# Substitutions in a minibinder against an HxlR family regulator

The target was an HxlR family transcriptional regulator from Bacteroidota.

Target sequence: MLPKGTNIVSERNQLPSGNRLNSGNDMVTKEHICNDFNDCPITATMEVIGGKWKPVILYNLLSGTRRFGEIAVRIPTISRKVLTEQLKEMERDGLVIREQYEEIPPRVEYSLTDKSRSLTSVFKEIADWGNENLLATRPPDPGDKQ

Starting minibinder sequence: SKKARLAKKKKMLKKLVKMTAEKLKELQASGASPAEIKAFLKEAKDDFEDIQNMFLYILLDEDDD

Folding the sequences together gives this model.
Amino acid sequence: MLPKGTNIVSERNQLPSGNRLNSGNDMVTKEHICNDFNDCPITATMEVIGGKWKPVILYNLLSGTRRFGEIAVRIPTISRKVLTEQLKEMERDGLVIREQYEEIPPRVEYSLTDKSRSLTSVFKEIADWGNENLLATRPPDPGDKQ
Amino acid sequence: SKKARLAKKKKMLKKLVKMTAEKLKELQASGASPAEIKAFLKEAKDDFEDIQNMFLYILLDEDDD
């Protein structure tokens, strides 16, 4: 049975990211059941993978292990300081593995954890949605490859 | 020991610059193709980037003991 009462809550039937998804029985609403950001799975997820850079970094690492400079080249607008800060946070949050090899010269590699690899289908769906709904009407950006 | 770790990375950077220059001379003397030299320089750039990442990790750490 579909409640028509969507209506007090009709703006809540929108499907932007976050609190407007209906994962229960109702496509509406303010009924995202998060009364506290720490208890909401959408909020908890976005605290970890959200922001300007972390999704793009994760997406870049889906193809495999990369050295620091190899990541930076694929995101030419990020500074080395910001990239390092983001990667350090992502390592702390269990999203990436940083391996430093003590050869001469030393080498640093980044790869995804199993936790992050489990997001592969999620990011593909996000990328598909962005391509269809946001990027289809724009000129391509040659510096922003996925 | 933040100072000591930074000094160690500075030494590594200086060594990398010297090693890169020496190996480039060897490649040129051996008649390496432009493609081989480009690949070497790309690898050297990534070696430099990794040392810069290590530098930044030290700088972004909390207080040094």

All structures were computed, and every verdict on binding is a prediction drawn from the modelled interface, not a measurement.

## Round 1: D46L

D46L, in the binder's second helix, was predicted to improve binding and became the baseline. The aspartate had rested against the target's R67, close to the like charge of E70. Leucine packed against R67, G69 and E70 and made a backbone hydrogen bond to R67, probably replacing repulsion with nonpolar contact. On the first helix, binder K9 gained a salt bridge with target E102, and M12 reached E102 and I104, while on the second, Y57 lost contact with target T84.

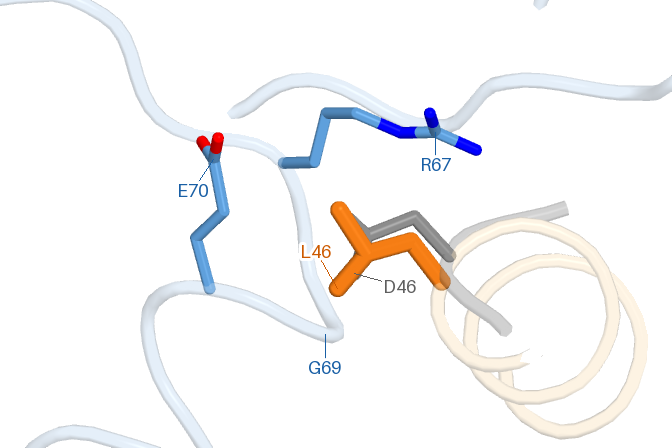
D46L beside R67, G69 and E70, with the old side chain in gray, the new one in orange and target residues in blue. Each close-up shows one of several predicted models, with close polar atoms joined by dashes; the text counts only contacts that most of the models share.

## Round 2: M54E

Binding was predicted to weaken with M54E, also in the second helix, and the baseline stood. Methionine had lain against the target's Q100, P106 and V108. Glutamate lost P106, and binder M12 drew away from both E102 and P106. This largely nonpolar patch probably offered little to repay the cost of removing water from a carboxylate.

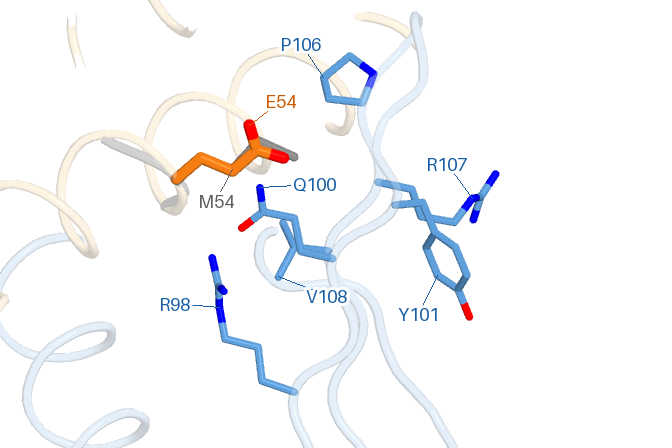
M54E with the target's Q100, P106 and V108.

## Round 3: D50I

D50I, in the second helix, was predicted to impair binding severely and was discarded. The aspartate had formed a salt bridge with the target's R67 and hydrogen bonds to the backbone of G69 and V108. Isoleucine packed against P106, R107 and V108 but could make none of those polar bonds, which likely explained the loss. Binder L46 also gave up its hydrogen bond to R67 and its contact with E70.

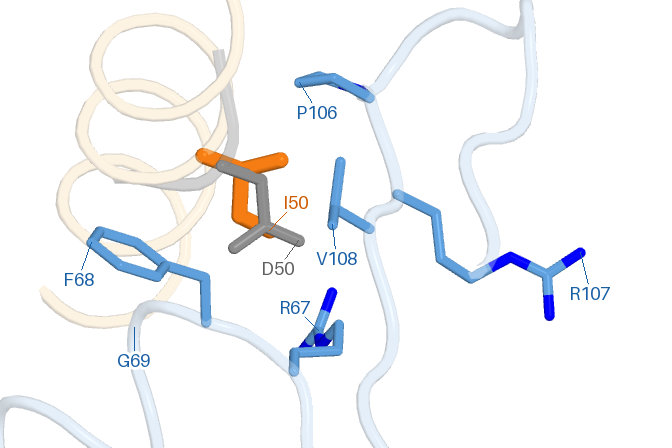
D50I among the target's R67, G69, P106, R107 and V108.

## Round 4: D50V

With D50V, predicted binding fell, so the aspartate stayed. Valine touched the same target residues as isoleucine and likewise lacked the salt bridge and hydrogen bonds. The target's R67 also lost its bonds to binder E43 and L46. A side chain nearer to aspartate in size was apparently no substitute for the carboxylate.

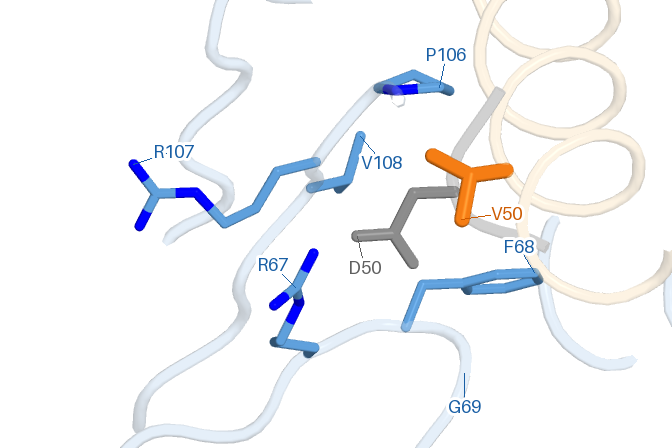
D50V with the target's R67, G69, P106, R107 and V108.

## Round 5: L56F

L56F, further along the second helix, left predicted binding essentially unchanged and was not adopted. Phenylalanine lay against the target's R80, K81 and T84, as leucine had, and binder Y57 regained contact with T84. This helical surface seemed to accept a larger hydrophobic group without rewarding it.

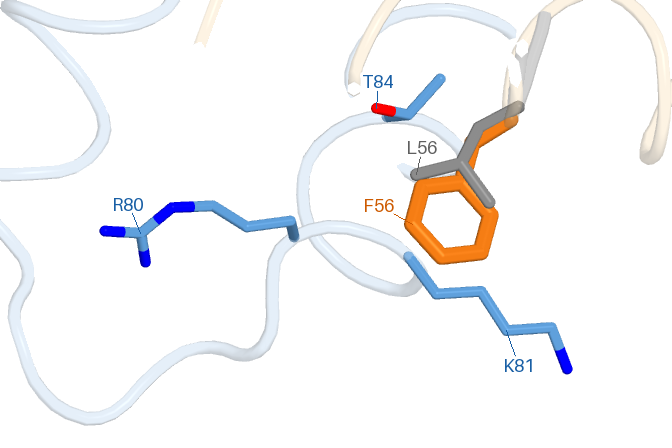
L56F against the target's R80, K81 and T84.

## Round 6: E49D

A large drop in predicted binding followed E49D, in the second helix, and the baseline was retained. Glutamate had packed against the target's G69 and R80 and formed a salt bridge with the latter. Aspartate made no consistent contact with the target, and the ties from binder L46 and D50 to R67 loosened. Although the charge was preserved, a shorter chain with so little nonpolar surface probably could not fill the site.

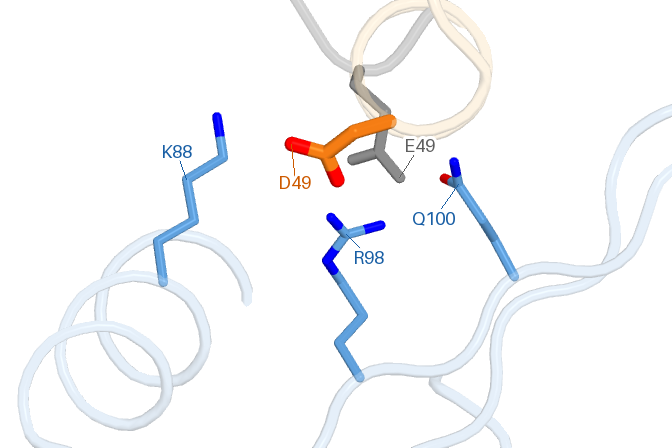
E49D with the target's K88, R98 and Q100, the old binder superimposed on the new pose.

## Round 7: E49L

E49L was predicted to improve binding, and the new baseline became D46L+E49L. Leucine kept the packing against the target's G69 and R80 while giving up the salt bridge, and binder L46 lost its backbone hydrogen bond to R67. The gain despite these losses suggested that nonpolar contact mattered more here than charge pairing. Glycine leaves room for a neighbouring side chain, and the hydrocarbon stem of arginine offers a surface to lie against.

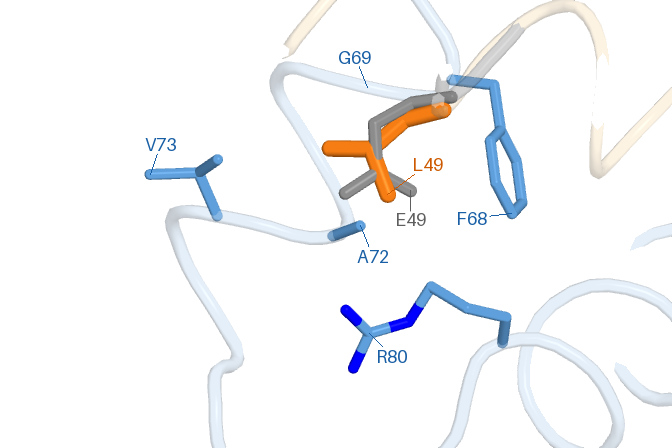
E49L near the target's F68, G69, A72, V73 and R80.

## Round 8: D50L

D50L was predicted to impair binding greatly and was set aside. The variant could not be placed reliably on the target, so its contacts were unknown. Leucine, like isoleucine and valine, had no means of replacing the aspartate's bonds to target R67, G69 and V108. Its different branching pointed to lost polar chemistry as the common problem, more than any one shape.

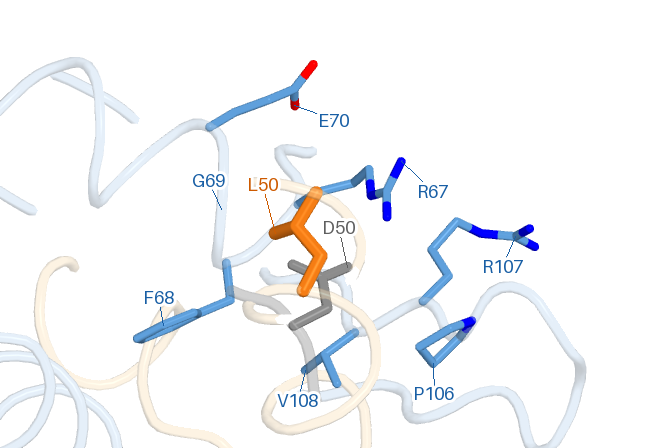
D50L near the target's R67, G69, R107 and V108, the variant superimposed on the earlier design's pose.

## Round 9: L49R

Predicted binding fell steeply with L49R, and leucine was kept. No dependable arrangement of the complex emerged. Arginine in place of the leucine that covered target G69 and R80 would have brought a long, positive side chain up to another arginine, so repulsion and crowding were plausible causes.

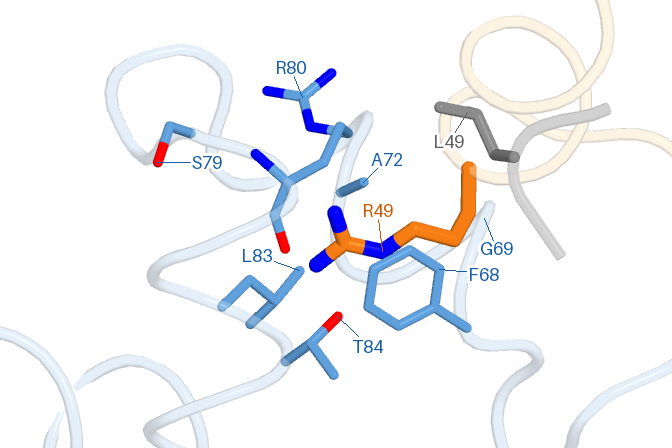
L49R near the target's F68, G69 and R80, the variant overlaid on the earlier design's pose.

## Round 10: D50V

D50V, now made on the D46L+E49L baseline, was predicted to impair binding heavily and was again rejected. The aspartate's links to target R67, G69 and V108 were removed as before, but this time the binder's position was left uncertain. With the salt bridge from binder position 49 already gone, the design may have depended more on D50.

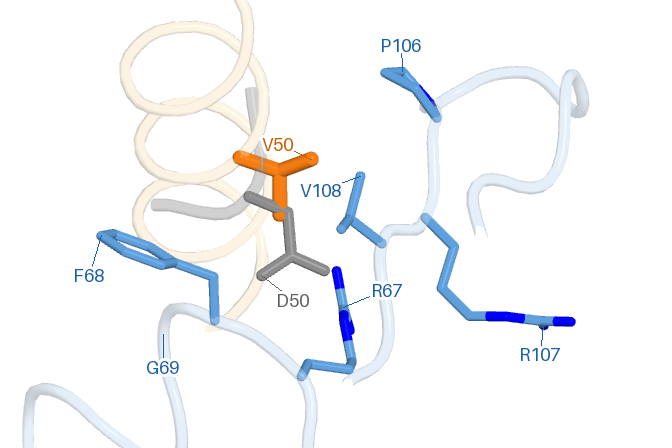
D50V shown with the target's R67, F68, G69 and V108.

## Round 11: M54V

M54V brought a large predicted loss of binding and was not carried forward. The modelled complex was too uncertain to interpret. Valine is hydrophobic but short, and may have failed to span the target's Q100, P106 and V108 as methionine did; it is also less favorable in a helix. Together with M54E, this suggested a need for both reach and nonpolar character.

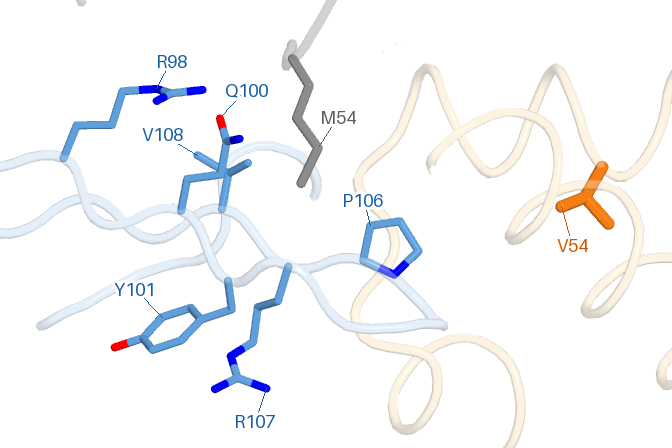
M54V near the target's Q100, P106 and V108, the variant superimposed on the earlier design's pose.

## Round 12: L16A

L16A, in the binder's first helix, was predicted to impair binding, leaving the baseline in place. Leucine had covered the target's loop prolines, P105 and P106, whereas alanine only grazed I104. Elsewhere, binder D50 lost its packing against R67, and binder D61 gained a salt bridge with K88. That new pair apparently did not make up for the lost hydrophobic cover.

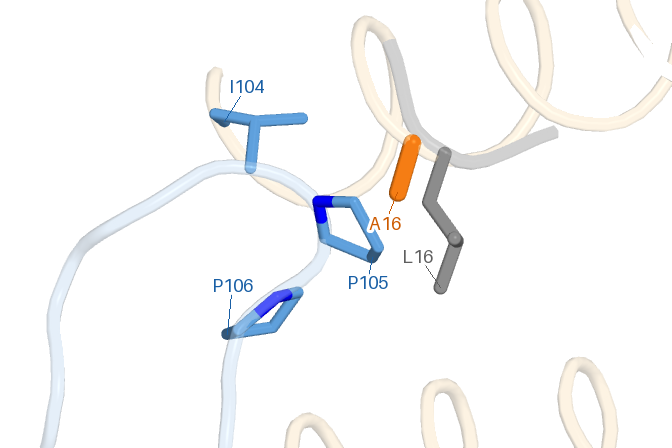
L16A beside the target's I104, P105 and P106.

## Round 13: M12S

For M12S, a turn earlier in the first helix, the prediction was much weaker binding, and methionine was retained. It had packed against E102, I104 and P106 in the same target loop, but the serine variant had no trustworthy placement. A small polar side chain presumably left this loop poorly covered, in keeping with the result for L16A.

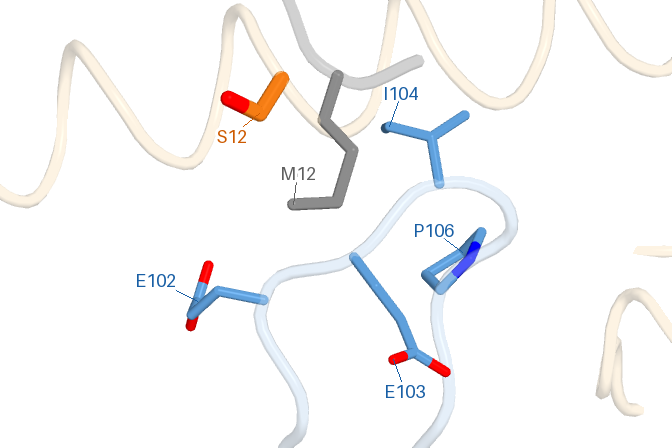
M12S near the target's E102, I104 and P106, the variant overlaid on the earlier design's pose.

## Round 14: Q52W

Q52W, in the second helix, was predicted to impair binding sharply and was dropped. Glutamine had rested against the target's R80. Tryptophan can stack on arginine, but this variant settled into no convincing complex. The rigid ring may have been too bulky, although no contacts were available to confirm that.

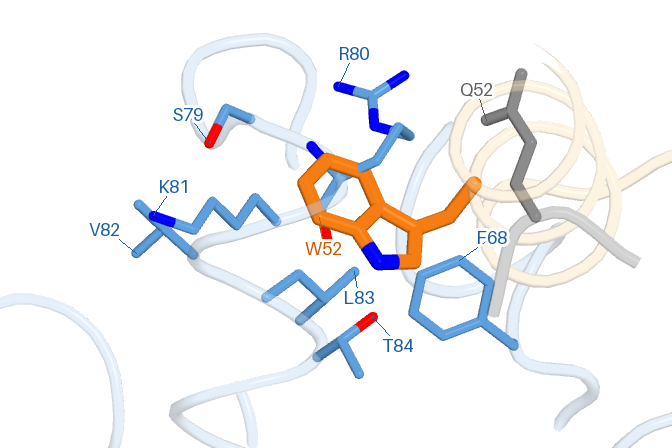
Q52W near the target's R80, K81 and T84, the variant superimposed on the earlier design's pose.

## Round 15: I51L

I51L, at the adjacent position, made no appreciable difference to predicted binding, and the baseline held. Isoleucine had packed against the target's P106, which leucine only brushed. Either this contact contributed little, or a hydrophobic residue of the same size served about equally well.

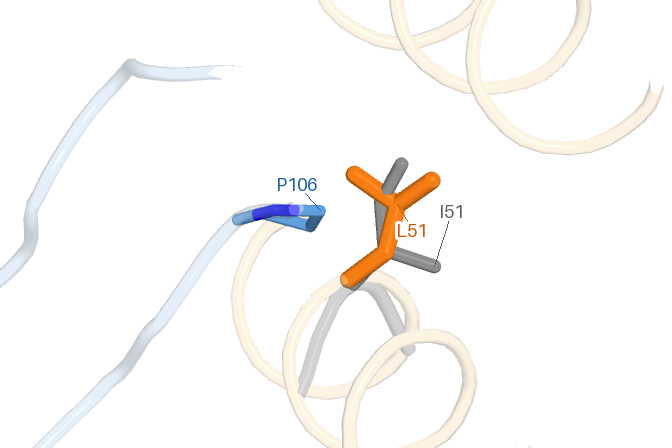
I51L next to the target's P106.

## Round 16: L46D

Restoring the original residue with L46D was predicted to impair binding greatly, so leucine remained. It had packed against the target's G69 and E70, whereas aspartate made only glancing contact with these and R67. Binder D50 also lost its packing against R67 and its hydrogen bond to G69. As in round 1, a negative charge seemed unsuitable beside E70, and leucine may also have helped to keep D50 seated.

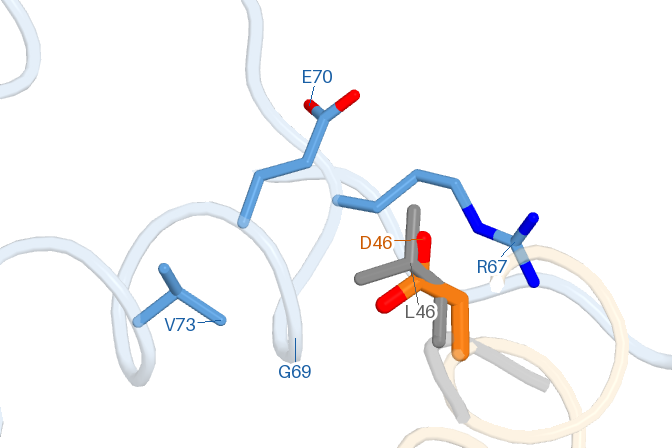
L46D with the target's R67, G69, E70 and V73.

## Round 17: L56R

Much poorer binding was predicted for L56R, which was not kept. Arginine retained leucine's contacts with target K81 and T84 but lost R80. On the first helix, binder K9, M12 and L16 lost their contacts with E102, I104 and P106, respectively, although L46 gained packing against R67 and D61 paired with K88. Since phenylalanine had been tolerated, positive charge beside R80 and K81 was a likelier cause than bulk.

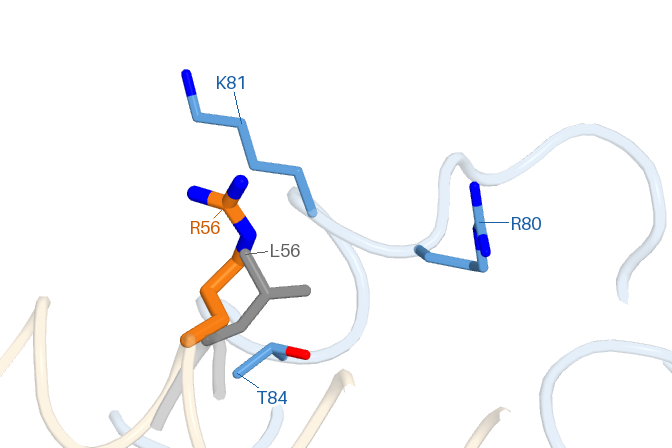
L56R beside the target's R80, K81 and T84.

## The final design and the target's preferences

The best design overall was D46L+E49L, which was predicted to bind better than the starting design and had a confidently modelled interface.

Final sequence: SKKARLAKKKKMLKKLVKMTAEKLKELQASGASPAEIKAFLKEAKLDFLDIQNMFLYILLDEDDD

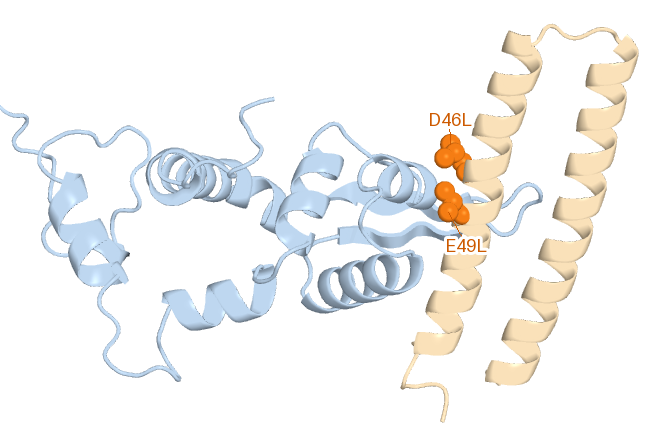
The final complex, with the target in pale blue, the binder in pale orange and the side chains that differ from the start as orange spheres.

The predictions favored a polar anchor flanked by hydrophobic packing. The anchor was binder D50, which paired with target R67 and bonded to the backbone of G69 and V108. Beside it, leucine was preferred at binder position 46, over G69 and E70, and at 49, over G69 and R80. Binder M12, L16 and M54 supplied the sizeable nonpolar side chains that suited the target's E102–P106 loop and nearby strands. Position 56 accepted leucine or phenylalanine, and 51 isoleucine or leucine.

Other contacts were present but untested. Binder E43 and D47 formed salt bridges with target R67, as K9 did with E102. Binder N53 hydrogen-bonded to R98 and Y110, and Y57 to E91, while M19 packed against I104 and L60 against T84, E85 and K88.

The predictions argued against aliphatic replacements for D50, aspartate at 46 or 49, and glutamate at 54. They also disfavored arginine at 49 or 56, near the target's R80, smaller side chains at 12, 16 or 54, and tryptophan in place of Q52.